Engineering an antibody Fv against a ParE-like toxin domain

A glutamine on a target loop lay within reach of both chains of the starting antibody, offering an amide that can both donate and accept hydrogen bonds. The target was a type II toxin-antitoxin system ParE-like toxin domain-containing protein from the Patescibacteria group. All structures and binding effects described here were computed, not measured.

Target sequence: MSEPENASYQIVTIPVSRQALKKLPLRIRKHLISAMEILKTDPYQTEELQPPWSGFRSLHSKYQNTQYRIVYEVDKTNSRVIIRYAATRENFYRDLRHLHLKPLVKNETSG

Starting Fv: VH: QVQLQQSGPELVRPGASVKMSCKASGYNFEHHKIHWVKQRPGQALEWIGMIYPKTDVETLNQKFRGKATLNVDKSSNTAYMQLSSLTSEDSAVYYCARGNTFIDYWGQGTTLTVSS VL: DIQMTQSPASLSASVGETVTITCRASENIGNRLTWYQQKQGKSPQLLVYNANNLAEGVPSRFSGSGSGTQFSLKINSLQPEDFGGYFCQHSRKFPYTFGGGTKLEVK

Predicted starting complex, target first:
């Protein structure tokens, strides 16, 4: 027992992020779902995004020479990690700008 | 028994790159994060970043973006860190360390000297 | 980033004395505070995790306390092998950051 965690987070998707994941080949989708598992116990061990995406975090995972990014929010009050989008590193910020990403969580600073 | 065996000391010129290794034994390598830490005399230790071998999840300290690159080879239970565009400010002892929620085991350190 | 302020930076004491080293975090880190011992020329060794749990093999004369933003490491009845470096680290979120360290020297 290496960490005394009192809460476990549920990972949830929204229509946009669910569709983004479904567009990926099955092997990559399975890899990223496996990578997300670490968010259940400690969702703050990732990079915070800079303005204009304050309040969002990014999980970085590599598969077969391609780097992927998963953007999410932490809803501490409801013990949820809300997956907002997934893309390759190359497309990530372009796609975020097109999404006009706005926080769904109205909590205080999560961090 | 957990062991992290780091590669030997490096003497390099400014502008070069260096790749250090950290070979793990005595535990299930892919289930524990590997961290890298910089230590210079007279300064606080600096966390460089971590990598989780099972899924190649990684996070770098913003201060080391573009400087450090982290990788693992699960088949050899070895983690790697590459430092690029070296300057004298990169001269330090570098540790690899293990830990999922806190660091519990440290390698012996690799001394890097950047000298013209 | 969470700033860790450790004091004192240097401490002279005699064998048999009791000393206390402190760390302050710039924001609430709960109990996610770890203490390490580092002898000169050696790698760090875990002493205390989660603020107040002694690592295996650490003598009971060591104890950690605190939560939130204020933390202490206490060493009762100093022994010769206790002289060296000590530092704290938080693991609340990335980036991890370290206290500036304390050099405990024999008087």

Residues are numbered sequentially along each chain, without an antibody numbering scheme.

1. The starting Fv was altered by heavy-chain V57L, at a CDR-H2 valine nestled against target A35, I38 and L59. Its predicted grip was greatly loosened, and the substitution was dropped. No reliable binding pose emerged, perhaps because leucine branches farther from the backbone than valine and fitted this hydrophobic patch poorly.

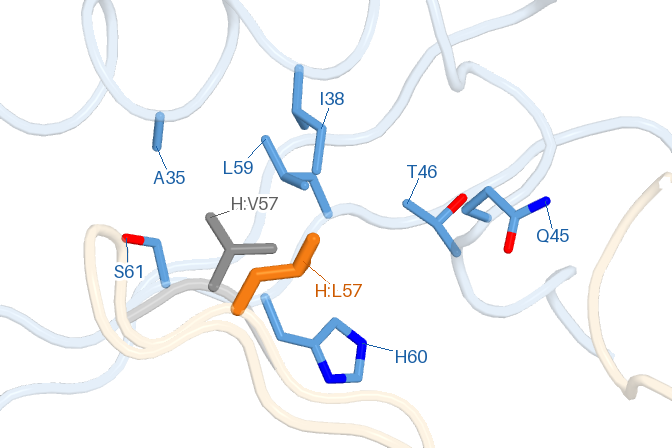
Heavy-chain V57L is shown with the old side chain gray, the new one orange and target residues, including A35, I38 and L59, blue. Here and below, any dashes link polar atoms that lie close in one sampled model; the text counts only contacts that most of the models share.

2. Heavy-chain F102A and light-chain N50H replaced, respectively, a residue with no stable target contact and one that grazed target P4. In predicted binding, the pair was neither a gain nor a loss, and it was not kept. Neither new residue engaged the target steadily, suggesting peripheral positions, although heavy-chain K33 lost its hydrogen bond to target Q45.

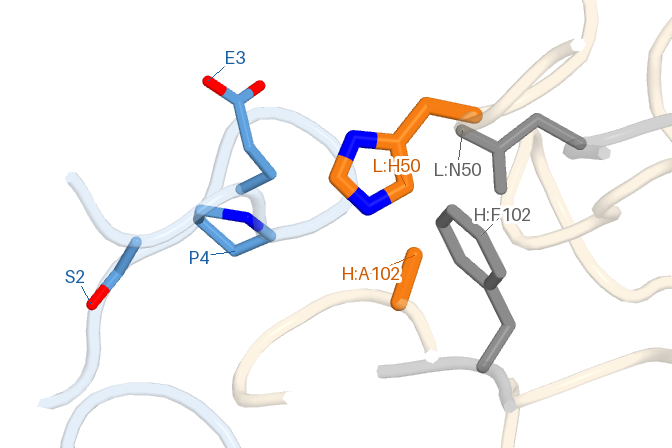
Light-chain N50H and heavy-chain F102A appear with target S2, E3 and P4.

3. Heavy-chain V57I revisited the valine against target A35, I38 and L59. Binding was predicted to be essentially unchanged, so valine stayed. The Fv adopted a different pose, in which the isoleucine only brushed target S34. Isoleucine shares valine's beta branching, which may explain why it fared better than leucine, though the changed pose complicates the comparison.

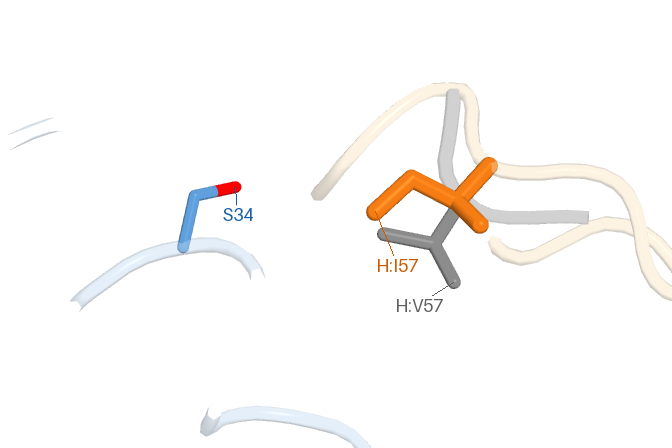
Heavy-chain V57I appears with target S34, the old binder laid onto the new pose.

4. The Fv was altered by heavy-chain T55D/E58D/T101H. T55 had rested on target S34 and A35 while its backbone hydrogen-bonded to target H31 and S61; E58 had paired backbones with target H60; T101 had skimmed target E3. The modelled grip was much weakened, and the mutant was discarded. It had no dependable pose. Placing a charge against the target helix may have been costly, but no substitution was tested alone.

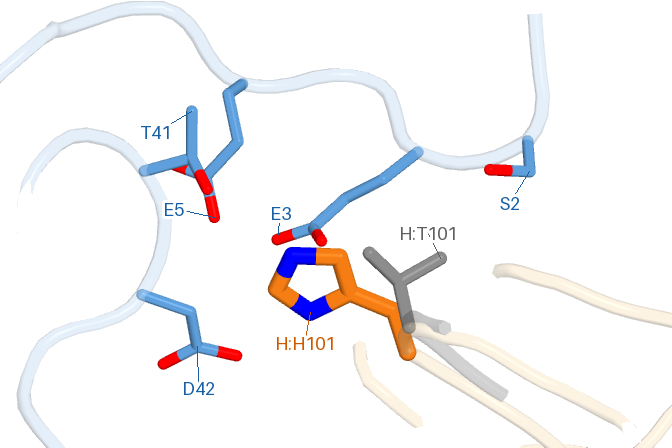
Heavy-chain T101H appears with target E3, T41 and D42, the mutant laid onto the earlier pose.

5. Heavy-chain N100F/T101S changed CDR-H3 residues that lightly touched target Q45 and E3, respectively. In predicted binding, this was a large step backward from the current lead, which stood. The mutant could not be placed with confidence, and such faint original contacts do not explain the loss.

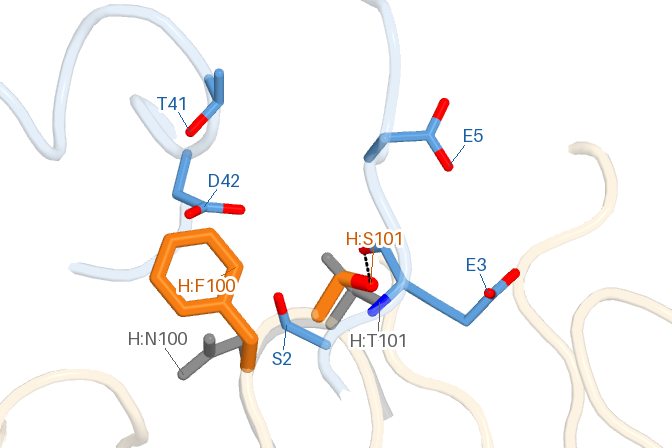
Heavy-chain N100F/T101S is drawn with target residues including E3, T41 and D42.

6. Heavy-chain D56E/F102Y lengthened an aspartate lying against target K62 and added a hydroxyl to a ring with no lasting target contact. Computed binding fell sharply, and neither substitution was retained. No convincing pose remained. Because position 102 had seemed peripheral, suspicion fell on the glutamate.

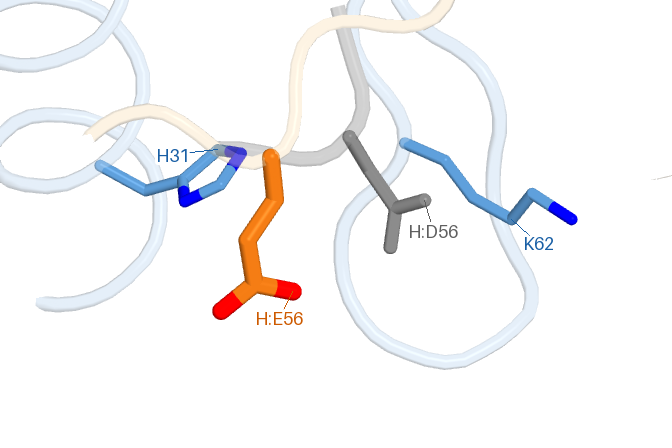
Heavy-chain D56E is shown with target H31 and K62.

7. The Fv was altered by heavy-chain D56Y, at the same aspartate beside target K62. Its predicted grip tightened, and this mutant became the current lead. Tyrosine also lay against K62, and its broad ring probably suited the lysine's hydrocarbon stem better than a small carboxylate did.

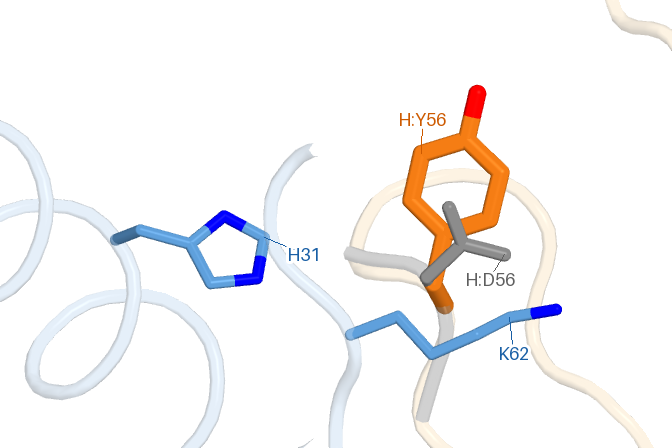
Heavy-chain D56Y is shown with target H31 and K62.

8. Heavy-chain Y56E exchanged that ring on target K62 for an acid. For predicted binding, it was a major setback, and tyrosine stayed. No trustworthy pose was found, suggesting that a charge complementary to lysine could not replace the aromatic surface.

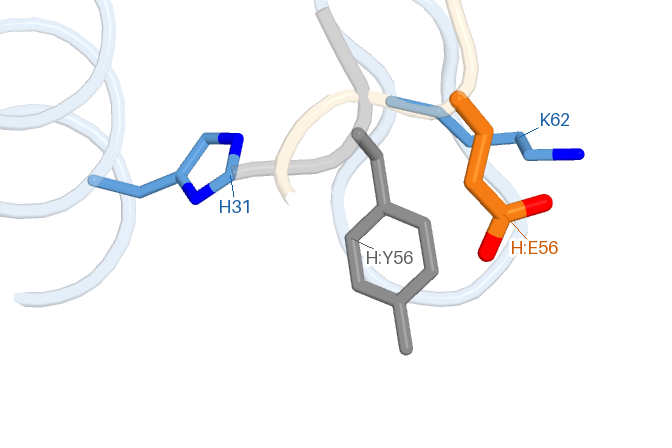
Heavy-chain Y56E is shown with target H31 and K62.

9. Heavy-chain H32Y/T101R was combined with light-chain R92Y. H32 had made no steady contact, and T101 had grazed target D42 and Q45. R92 had leaned on target Y44 and hydrogen-bonded to the target G111 backbone, but sat near the like charge of target K76. Predicted binding improved, and all three were carried forward. Heavy-chain R101 hydrogen-bonded to target N6, heavy-chain Y32 remained unengaged, and light-chain Y92 brushed target Y44, Q45 and K76. Either the new bond or relief of charge repulsion may have helped.

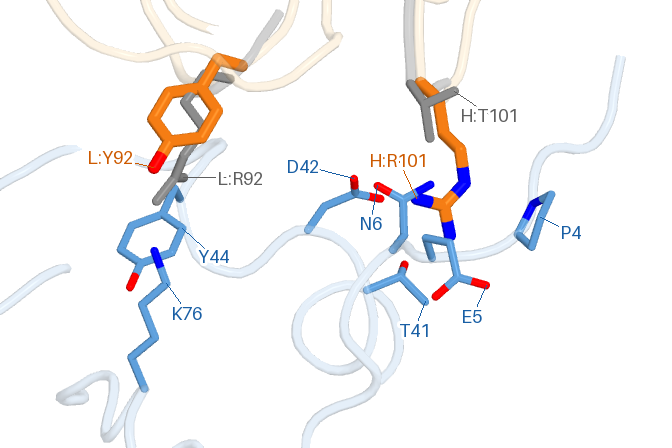
Light-chain R92Y and heavy-chain T101R appear with target residues including N6, Y44 and K76.

10. The current lead was altered by heavy-chain E58T and light-chain Y96W. E58 had paired backbones with target H60 and formed a salt bridge with target K62; Y96 had pressed against and hydrogen-bonded to target Q45. The modelled grip tightened, and both were kept. Heavy-chain T58 preserved the pairing without the salt bridge, while light-chain W96 scarcely reached Q45. Heavy-chain K33, T59 and N100 gained contacts with that glutamine, although heavy-chain Y56 and light-chain S91 lost backbone hydrogen bonds. Threonine's preference for strands may have contributed, but its effect was not isolated.

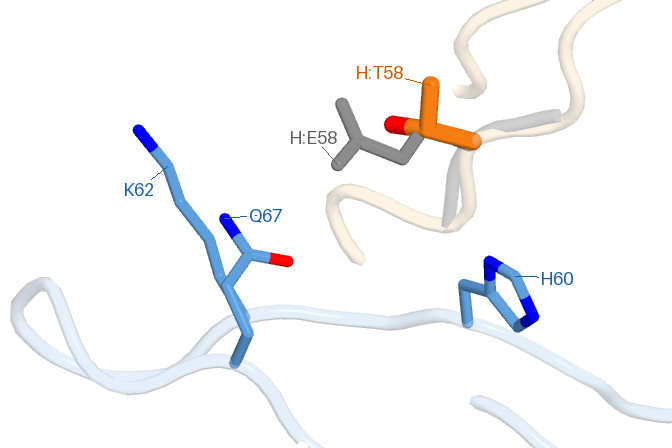
Heavy-chain E58T is drawn with target H60, K62 and Q67.

11. Heavy-chain T55F replaced the threonine on target S34 and A35, and light-chain F94S replaced a residue that rested on target Q45 and paired backbones with target Y44. In predicted binding, the mutant was an improvement, and it became the current lead. Both positions kept their contacts. Heavy-chain Y56 and L60 gained backbone hydrogen bonds to target K62 and E47, respectively, and light-chain R32 formed a salt bridge with target D42 as heavy-chain K33 released target D42 and Q45. Phenylalanine may have covered the helix better, but either substitution could have been responsible.

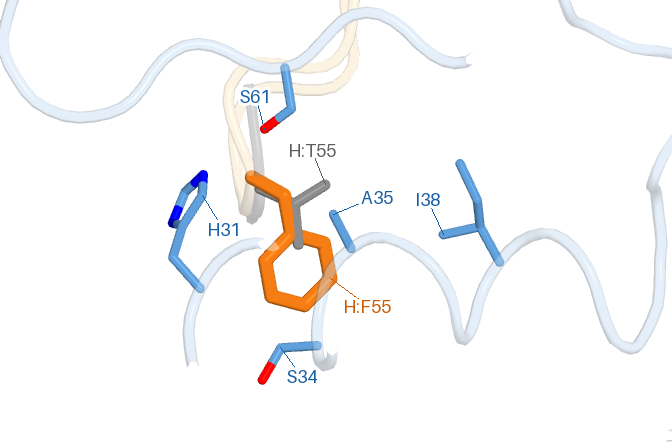
Heavy-chain T55F appears with target residues including H31, S34, A35 and S61.

12. Heavy-chain T59S removed a methyl group from a residue that touched target T46 and hydrogen-bonded to the target Q45 backbone. Computed binding was about the same, and threonine remained. Serine kept the bond but lost the T46 contact, which therefore seemed to matter little.

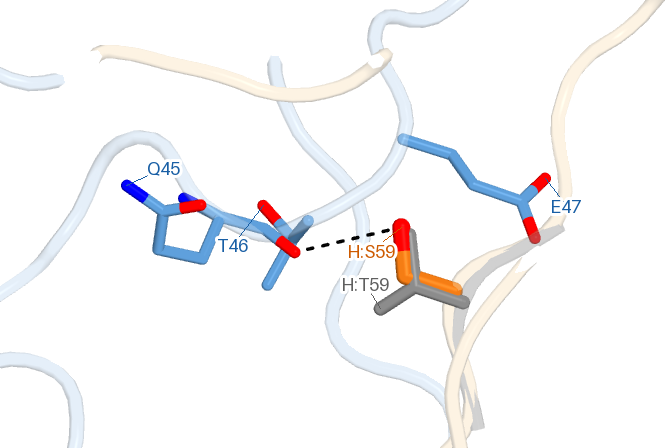
Heavy-chain T59S is shown with target Q45, T46 and E47.

13. The current lead was altered by heavy-chain Y56E and light-chain K93S/S94D. The old residues had lain against target K62, Y44 and Q45, respectively, with K93 also near the positive target R57. The predicted grip loosened, and the mutant was set aside. Heavy-chain E56 added a salt bridge to K62, light-chain S93 stayed on Y44, and light-chain D94 also reached target T46, but hydrogen bonds to target Q45, E47 and Q50 disappeared elsewhere. Losing the tyrosine probably contributed, as in mutant 8.

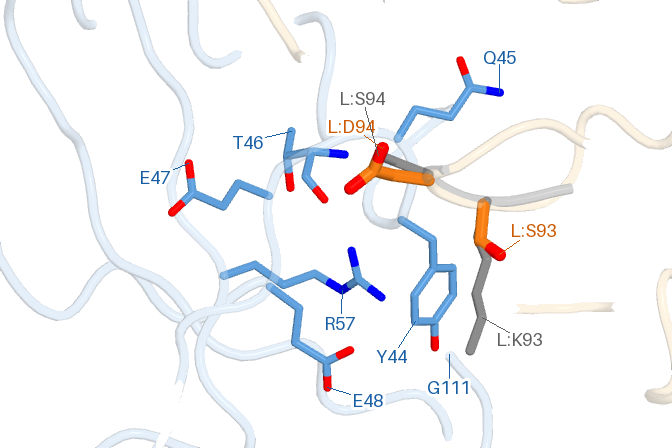
Light-chain K93S/S94D appears with target residues including Y44, Q45, T46 and R57.

14. Heavy-chain V57I/R101H accompanied light-chain K93Q. V57 had sat against target I38 and L59, R101 had by now only skimmed target N6, T41 and D42, and K93 had rested on target Y44 near target R57. Predicted binding showed neither gain nor loss, so the current lead stood. Heavy-chain I57 added target A35, heavy-chain H101 met target E3 and P4, and light-chain Q93 kept Y44 without the charge conflict. The extra contacts apparently brought no net benefit.

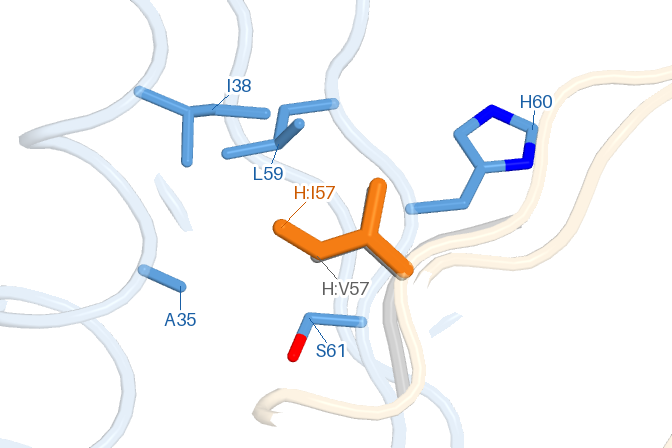
Heavy-chain V57I is drawn with target residues including A35, I38 and L59.

15. Heavy-chain Y56D joined light-chain Y92V/S94F. Y56 had lain along target K62, Y92 had come to hydrogen-bond with target Q45 and K76, and S94 had contacted target Y44 and Q45. Predicted binding was greatly reduced, and none was kept. The pose shifted: heavy-chain D56 formed a salt bridge with K62 and light-chain F94 preserved that position's contacts, but light-chain V92 merely grazed Y44. Removing either tyrosine could have contributed to the decline.

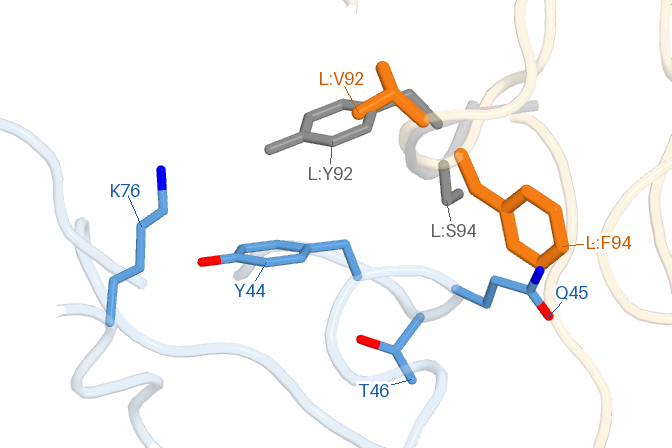
Light-chain Y92V/S94F appears with target Y44, Q45, T46 and K76.

16. The current lead was altered by heavy-chain Y52F, at a ring resting on target I38. Its predicted grip stayed much as it was, and tyrosine was retained. Phenylalanine made the same contact, implying that the hydroxyl was dispensable.

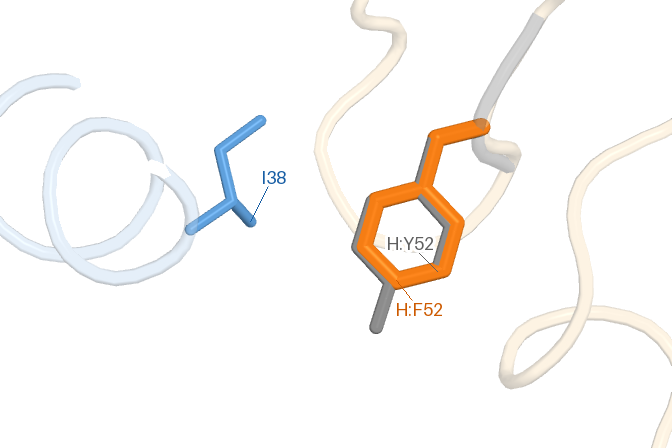
Heavy-chain Y52F is shown with target I38.

The best design was mutant 11, carrying heavy-chain H32Y/T55F/D56Y/E58T/T101R and light-chain R92Y/F94S/Y96W. Its interface was modelled with confidence, and its predicted binding far surpassed that of the starting Fv.

Final Fv: VH: QVQLQQSGPELVRPGASVKMSCKASGYNFEHYKIHWVKQRPGQALEWIGMIYPKFYVTTLNQKFRGKATLNVDKSSNTAYMQLSSLTSEDSAVYYCARGNRFIDYWGQGTTLTVSS VL: DIQMTQSPASLSASVGETVTITCRASENIGNRLTWYQQKQGKSPQLLVYNANNLAEGVPSRFSGSGSGTQFSLKINSLQPEDFGGYFCQHSYKSPWTFGGGTKLEVK

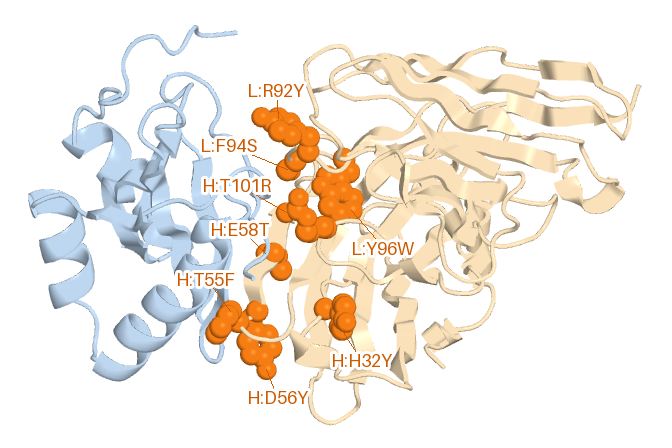
The final complex shows the target in pale blue, the Fv in pale orange and side chains differing from the start as orange spheres.

The predictions favored a binder whose CDR-H2 paired backbones with target H60 and K62 while covering the neighboring helix. On the heavy chain, that meant tyrosine at 56 against target K62, a beta-branched hydrophobic residue at 57 against target I38 and L59, either tyrosine or phenylalanine at 52, and a small hydroxyl residue at 59. Phenylalanine at 55 and threonine at 58 were favored too, though tested only alongside other substitutions.

On the light chain, the favored design held target Y44 and Q45 through the CDR-L3 backbone and W96, with R32 opposite target D42 and an uncharged tyrosine at 92 beside target K76. The predictions argued against leucine at heavy-chain 57, the heavy-chain combinations T55D/E58D/T101H and N100F/T101S, and an acid at heavy-chain 56, even where it could form a salt bridge.